# Changing a minibinder against FMN-dependent NADH-azoreductase 1

The target was FMN-dependent NADH-azoreductase 1 from Rhodobacterales.

Target sequence: MICRPSGHHQLSRISHRLIDEVEAADIIVLGAPMYNYGMPAALKGWIDHIARIGRTFSFDLSRGDFPIEPILQGKKLIVLSSRGEFGFEKGGPREYLNTFDPAIAACAHYFGVSAADIKTVAIEYQEFKDMRHDQSVIAAKKKTRDLAHKLLPYHLAG

Starting binder sequence: MNEFWLIIYISKGVAKAYFFIDGKLFEVPLFSSKKPFRFDLKDDDDDDDDDKDVLELIKELLKAAAKIEKKRKKKK

Predicted starting complex, target first:
Amino acid sequence: MICRPSGHHQLSRISHRLIDEVEAADIIVLGAPMYNYGMPAALKGWIDHIARIGRTFSFDLSRGDFPIEPILQGKKLIVLSSRGEFGFEKGGPREYLNTFDPAIAACAHYFGVSAADIKTVAIEYQEFKDMRHDQSVIAAKKKTRDLAHKLLPYHLAG
Amino acid sequence: MNEFWLIIYISKGVAKAYFFIDGKLFEVPLFSSKKPFRFDLKDDDDDDDDDKDVLELIKELLKAAAKIEKKRKKKK
Repeated sequence: MICRPSGHHQLSRISHRLIDEVEAADIIVLGAPMYNYGMPAALKGWIDHIARIGRTFSFDLSRGDFPIEPILQGKKLIVLSSRGEFGFEKGGPREYLNTFDPAIAACAHYFGVSAADIKTVAIEYQEFKDMRHDQSVIAAKKKTRDLAHKLLPYHLAG
Repeated sequence: MNEFWLIIYISKGVAKAYFFIDGKLFEVPLFSSKKPFRFDLKDDDDDDDDDKDVLELIKELLKAAAKIEKKRKKKK
């Protein structure tokens, strides 16, 4: 069974264009600050427009309890973010508050991205504006350069 | 407070950026065009809260991409 949106809303022409861009891309880069431990509302809105039955996923109840299957695959995602506080990494003191990175990971299949192909770079301590923030900026810039060299040419023998 | 985010789509030889600022979407070609892209998000106010950090990372990515593209062209 294929699900259709209820009501008489028109599909946005912008949504189809955005999905066309995702389909054509090999690498997608998302840049956003962490707001209230999550992504900005407008970025979530973009994800909602990308998640479109018949374009980025199919829905079929005959599959049982897992009726949704992604349509796209084979892409990589780079997430560049800033965080006012710190310690949101795995094992860190604020990991349990990080609802930014897990929310993107939960939706990554709509972009054709598997969890293993998500790379994240974050600047932390932004609200403190001290030496730790300065060091975080330097480290994040280096990680970003390293990722660019690994991913943009698509060569494993880097 | 205005929400800010951007998306960059990269396909071989083509990169496009979409900036979302204050409910408005801007499309900017980044490289692979005749004219190299100069990245400048704002022209008026920059007492903003903290969008500078994300922009710095994006600039770093794009600088690296431009250097990689230059080296590819030189081999041809």

All structures and outcomes here were predicted by computer, and none was tested in an experiment.

1. The first candidate carried Asp50→Lys/Ala65→Leu, both in the binder's helix, and predicted binding was improved. Asp50 had contacted only target Gln126, whereas the longer lysine also lay against target Pro33, Ser82 and Arg83 and hydrogen-bonded to the backbone of target Met34. Ala65 had scarcely reached target Leu152, while leucine packed against both it and Leu156. Either gain could have helped, and the pair was carried forward as the parent sequence, the best design so far.

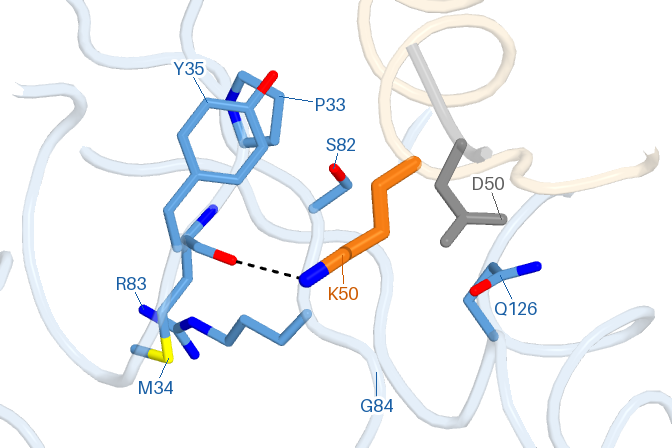
Asp50→Lys near target Pro33, Met34, Ser82 and Gln126, with the old side chain gray, the new one orange and target residues blue. The close-ups each come from a single predicted structure, whose polar contacts are dashed; the text counts only contacts that most of the models share.

2. Val54→Thr/Glu60→Asp reduced predicted binding. Threonine hydrogen-bonded to target Ser82, but brought a polar hydroxyl to the largely nonpolar patch of target Gly31, Ala32 and Pro33. Further along the helix, the shorter aspartate kept the salt bridge to target Arg145 while losing packing against that residue and Thr144. The new hydrogen bond apparently did not repay these costs.

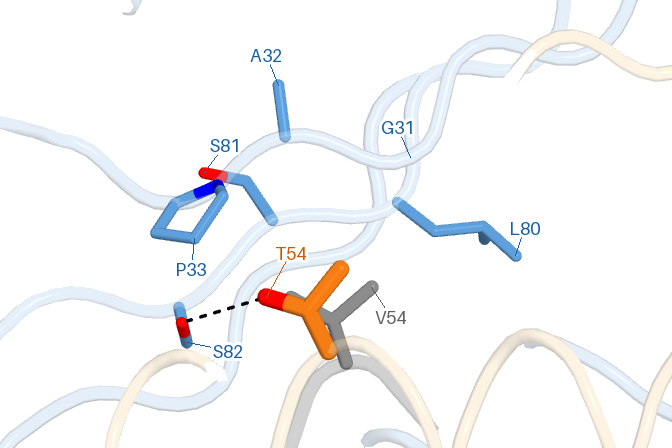
Val54→Thr beside target Gly31, Ala32, Pro33 and Ser82.

3. With Ile7→Leu/Gly23→Tyr, predicted binding was reduced. Ile7, on the binder's first strand, had fitted against target Ile28, Leu30 and Trp46, but leucine, equal in size and differently branched, made only glancing contact. The loop tyrosine merely brushed target Ala41 and Ala42. Lost strand packing seemed the likelier cause.

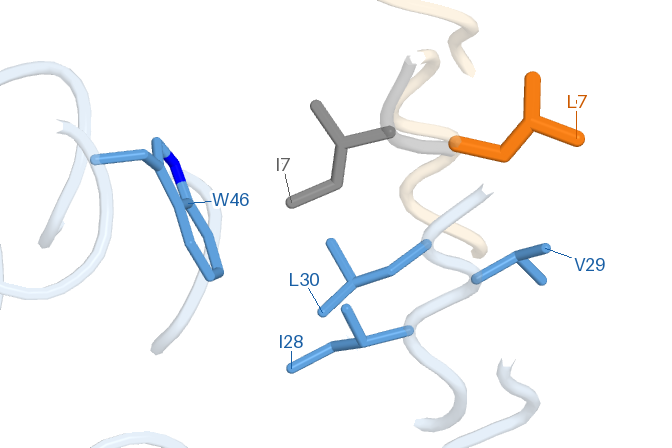
Ile7→Leu among target Ile28, Val29, Leu30 and Trp46.

4. Predicted binding was reduced by Ile8→Val/Arg72→Leu. Valine preserved the strand's backbone hydrogen bond and packing with target Val29. In the helix, Arg72 had grazed target Leu156 and Ala157, and its replacement settled on target Leu152. These contacts did not explain the result, although a few others were lost near the binder's N-terminus.

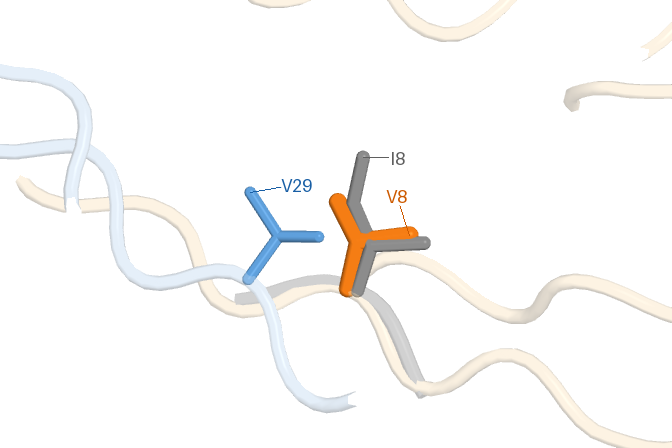
Ile8→Val next to target Val29.

5. Glu60→Lys/Leu61→Glu greatly reduced predicted binding, and the binder could not be placed with confidence. In the parent sequence, Glu60 formed a salt bridge with target Arg145, and Leu61 rested on target Val29, Thr144 and Leu152. Keeping that arrangement would have put a positive charge beside target Lys141 and Arg145 and a negative one into a hydrophobic patch, both plausibly costly.

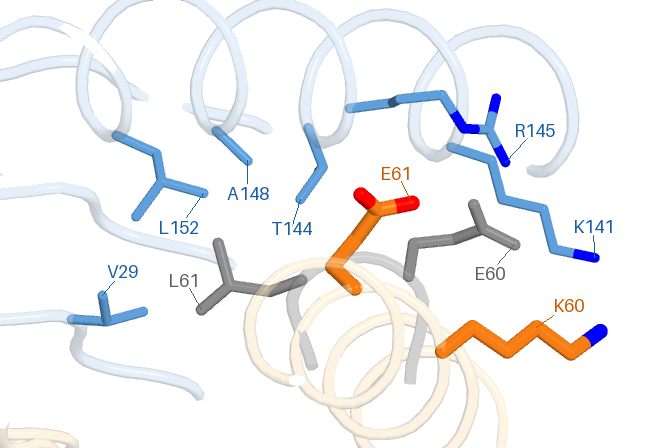
Glu60→Lys/Leu61→Glu with target Val29, Lys141, Thr144, Arg145 and Leu152.

6. For Ser11→Leu/Arg72→Ile, predicted binding was reduced. Both original residues had touched the target only lightly. Leu11, ending the first strand, gained packing and a backbone hydrogen bond with target Asp26, and Ile72 met target His155. However, the binder shifted, and its Glu3 lost contact with target Pro40 and Ala41, so the local gains may have come at the expense of the overall fit.

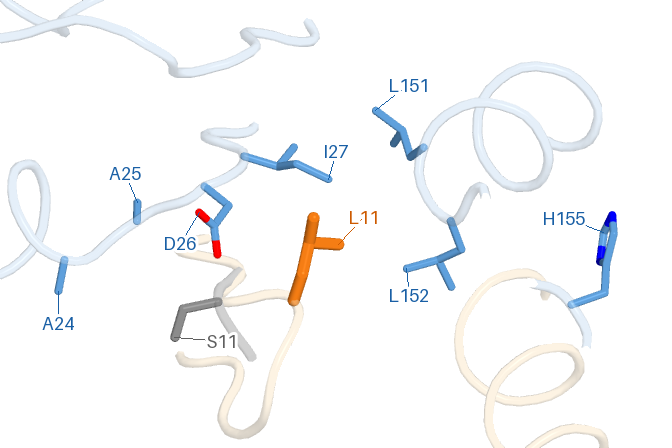
Ser11→Leu near target Ala24, Ala25, Asp26 and His155.

7. Phe4→Asn/Leu61→Ile left predicted binding essentially unchanged, so the parent sequence stayed. On the first strand, asparagine gave up most of the ring's contact with target Pro33. Isoleucine still packed against target Val29 and Thr144, though no longer Leu152, suggesting that binder position 61 could accept another hydrophobic shape.

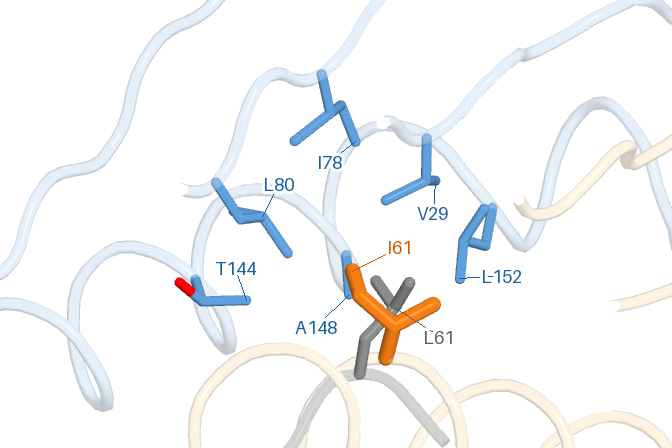
Leu61→Ile facing target Val29, Thr144 and Leu152.

8. After Glu56→Phe/Ile58→Leu, both in the helix, predicted binding was about the same. Phenylalanine gave up a salt bridge to target Lys141 but lay against that residue and Val137, while leucine loosened the contact with target Leu80. The added nonpolar surface may have balanced the losses.

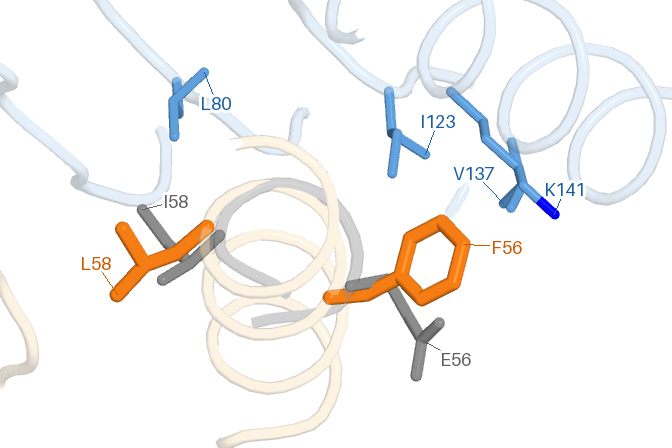
Glu56→Phe/Ile58→Leu with target Leu80, Ile123, Val137 and Lys141.

9. The candidate with Tyr18→Arg/Ala64→His showed reduced predicted binding. Tyr18, on the second strand, had packed against target Glu21 and hydrogen-bonded to it. Arginine made a salt bridge there instead, but sat near the positive target Arg17, and binder Lys16 lost its own bridge to the same glutamate. This crowding of charges may have outweighed the new contact between His64 and target Arg145.

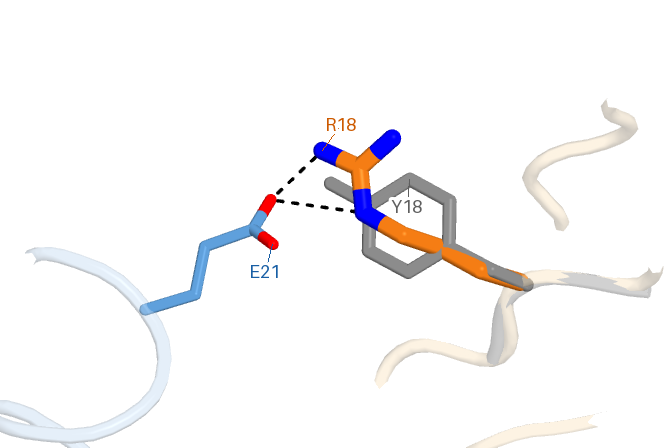
Tyr18→Arg beside target Glu21.

10. Ser11→Tyr/Leu57→Glu reduced predicted binding sharply. Tyrosine gained packing on target Ala24 and Ala25. In the helix, Leu57 had nestled among target Leu80, Ile123, Ala140 and Lys141; glutamate kept only the first two and hydrogen-bonded to the backbone of target Ser81. Stripping water from a carboxylate is expensive, so a charge among these nonpolar groups was the more probable cause.

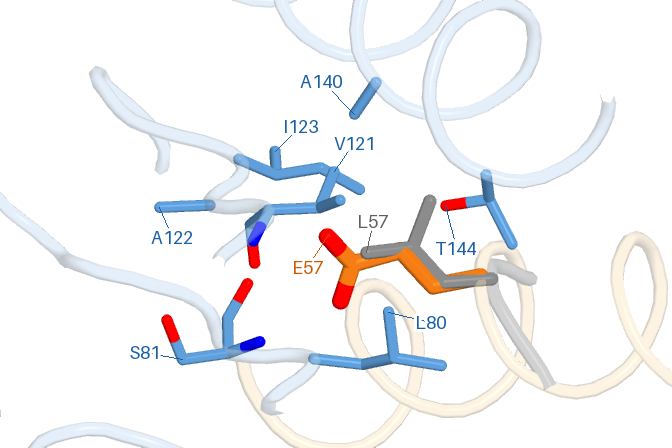
Leu57→Glu among target Leu80, Ser81, Ile123 and Ala140.

11. With Gly13→Ala/Leu61→Lys, predicted binding was greatly reduced, and no reliable placement of the binder emerged. Gly13 had only skimmed target His155 and Leu156, although replacing a loop glycine can strain the backbone. As in candidate 5, a charged residue had replaced the leucine facing target Val29 and Leu152, which suggested that this patch disfavored charge of either sign.

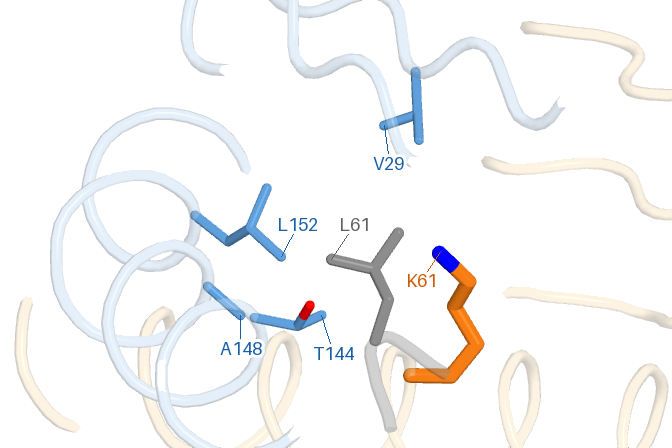
Leu61→Lys laid onto the parent sequence's pose, with target Val29, Thr144, Ala148 and Leu152.

12. Tyr18→Leu/Lys50→Asp gave reduced predicted binding. Restoring aspartate removed the lysine's packing on target Pro33, Ser82 and Arg83 and its hydrogen bond to target Met34. Leucine, lacking both ring and hydroxyl, lost the tyrosine's hold on target Glu21. The result fitted a useful role for either Lys50 or Tyr18 without separating them.

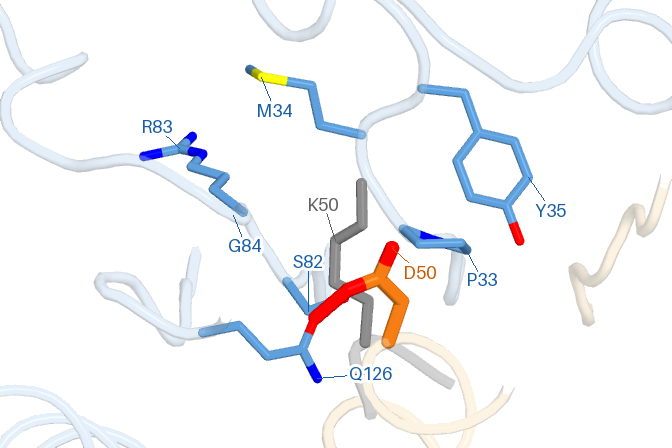
Lys50→Asp near target Pro33, Met34, Arg83 and Gln126.

13. Predicted binding was improved by Leu6→Ile/Pro29→Asp, and this candidate became the parent sequence. Ile6 kept the backbone hydrogen bond to target Gly31, and binder position 29, on the third strand, had no lasting target contact before or after, so the direct contacts offered no explanation. Isoleucine favors strands and proline often disrupts them, so the binder's sheet may have become more regular. Elsewhere, binder Tyr9 gained packing on target Ile28, and binder Tyr18 on target Leu18.

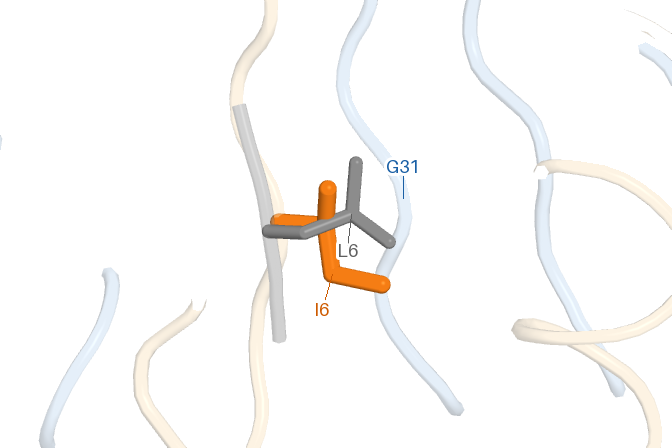
Leu6→Ile next to target Gly31.

14. Leu61→Phe/Ala64→Glu left predicted binding roughly unchanged from the new parent sequence and was not kept. Phenylalanine retained target Val29 and Thr144 and exchanged target Leu80 for Ile78, Ala148 and Leu152. Where alanine had hardly reached, glutamate lay against target Arg145, Ala148 and His149, hydrogen-bonding to the histidine. There seemed to be room for larger residues, but no net reward for filling it.

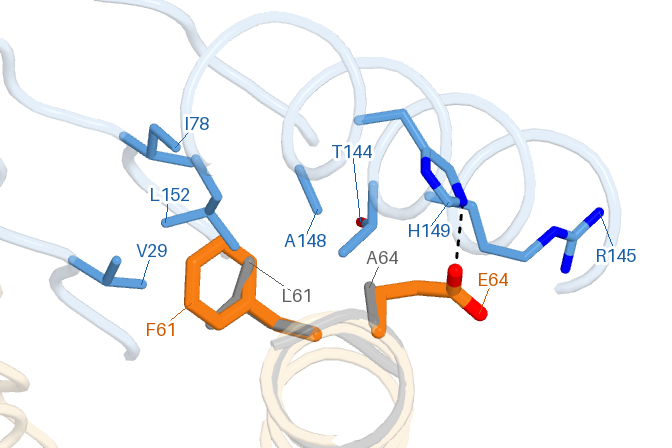
Leu61→Phe/Ala64→Glu with target Val29, Ile78, Ala148, His149 and Leu152.

15. For Lys12→Pro/Phe20→Ile, predicted binding was effectively unchanged. The loop proline touched target Gly158, as lysine had. On the second strand, isoleucine lost the phenylalanine's contacts with target Gly7 and Ala42, hinting that they contributed little or were offset by small gains elsewhere.

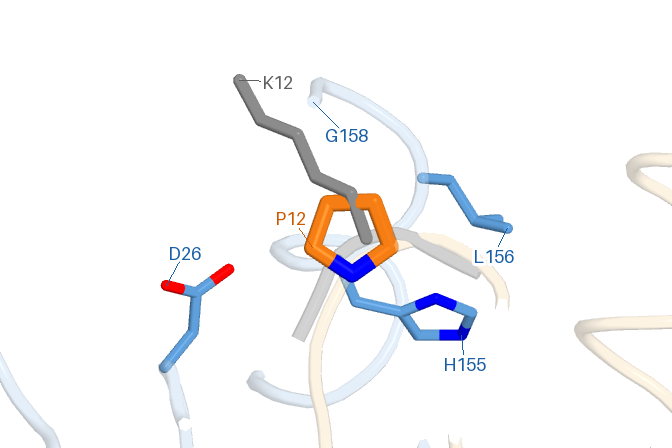
Lys12→Pro near target Asp26, His155, Leu156 and Gly158.

16. Glu3→Asp/Ala64→Glu made no appreciable difference to predicted binding. In the N-terminal loop, aspartate packed against target Ala42, which Glu3 had only brushed. Glu64 again hydrogen-bonded to target His149, and again the candidate was no better, perhaps because water competes well for such surface bonds.

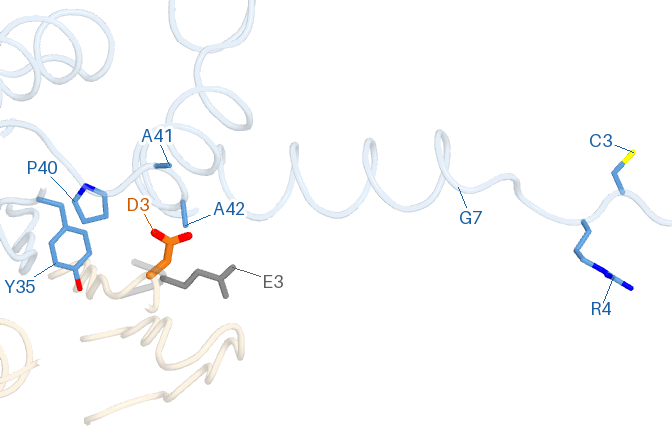
Glu3→Asp near target Tyr35, Pro40, Ala41 and Ala42.

17. With Glu3→Pro/Leu65→Phe, predicted binding was strongly reduced. Binder position 3 made little contact either way. Leu65 had spanned target Leu152 and Leu156, whereas phenylalanine met target Ala148 and Leu152, and binder Ile10 also lost touch with target Leu156. The ring may have disturbed this hydrophobic cluster, though an effect of proline on the backbone could not be excluded.

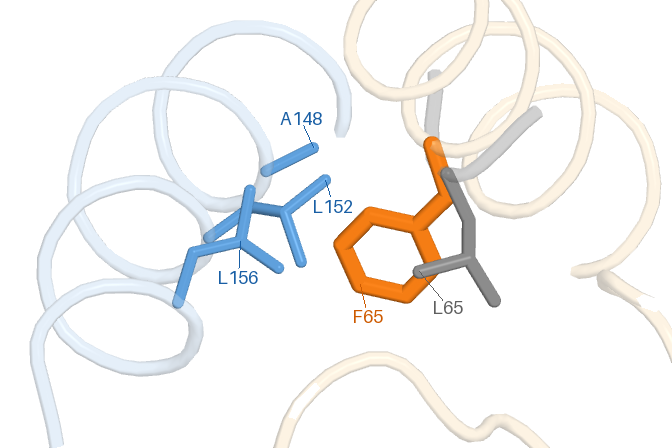
Leu65→Phe facing target Ala148, Leu152 and Leu156.

18. Predicted binding was about unchanged by Lys16→Tyr/Val54→Phe. Replacing the second-strand lysine removed both a salt bridge to target Glu21 and a like-charge encounter with target Arg17, effects that may have cancelled. Phenylalanine covered target Gly31, Ala32 and Pro33 as valine had, and reached target Leu80 in place of Ser81.

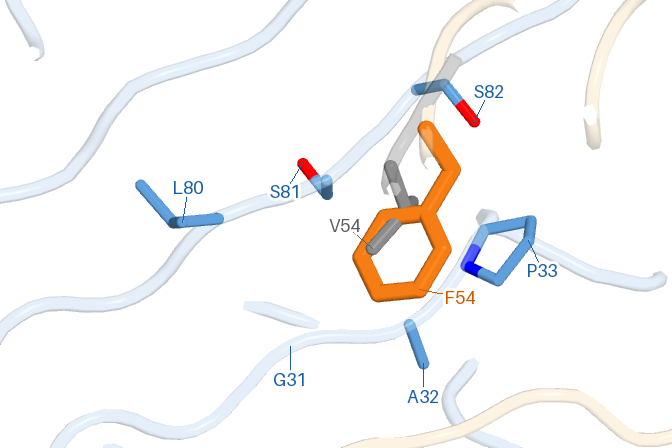
Val54→Phe beside target Gly31, Ala32, Pro33 and Leu80.

19. Trp5→Ile/Phe20→Met left predicted binding much the same. On the first strand, isoleucine lost the tryptophan's contact with target Trp46 and its hydrogen bond to the backbone of target Ala42, but packed on target Pro40, Ala42 and Leu43. Methionine only grazed target Ala42, where Phe20 had packed. Smaller hydrophobic residues appeared sufficient at both positions.

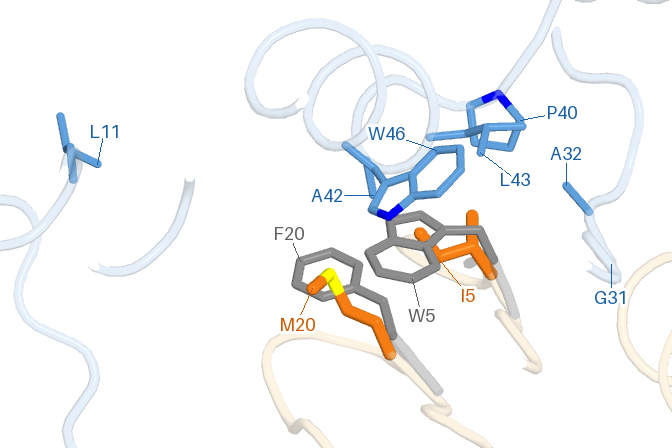
Trp5→Ile/Phe20→Met with target Pro40, Ala42, Leu43 and Trp46.

The best design overall was candidate 13, which carried Leu6→Ile/Pro29→Asp/Asp50→Lys/Ala65→Leu. Its predicted binding was greatly improved over the start, and its interface was modelled with confidence.

Final binder sequence: MNEFWIIIYISKGVAKAYFFIDGKLFEVDLFSSKKPFRFDLKDDDDDDDKDKDVLELIKELLKALAKIEKKRKKKK

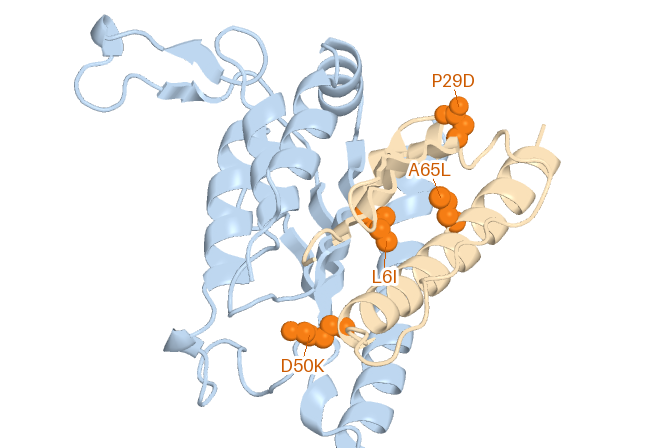
The final complex, with the target pale blue, the binder pale orange and side chains that differ from the start as orange spheres.

The predictions favored a binder that held this target with a strand and a helix, although changes came in pairs, so preferences at single positions remained inferences. Binder Ile6, Ile8 and Ile10 paired through their backbones with the target strand from Asp26 to Gly31, while Ile7 packed on target Leu30 and Trp46. Isoleucine appeared to suit these positions, along with aspartate instead of proline at binder position 29. Tyrosine was favored at position 18, facing target Glu21.

Along the binder's helix, the predictions favored lysine at 50, reaching the target's Met34 backbone, a nonpolar residue at 54, and glutamate at 60, opposite target Arg145. The hydrophobic core of the contact came from Leu57 against target Leu80 and Ile123, from leucine, isoleucine or phenylalanine at 61 against target Val29, and from Leu65 against target Leu152 and Leu156.

The predictions most disfavored candidates with a charge at binder position 57 or 61, or with phenylalanine at 65 combined with proline at 3. Positions 4, 5, 12, 16, 20, 56, 58 and 64 each tolerated a substitution without gain. Extra contacts alone did not reliably improve predicted binding, and the favored designs all kept the strand paired and the helix's hydrophobic positions free of charge.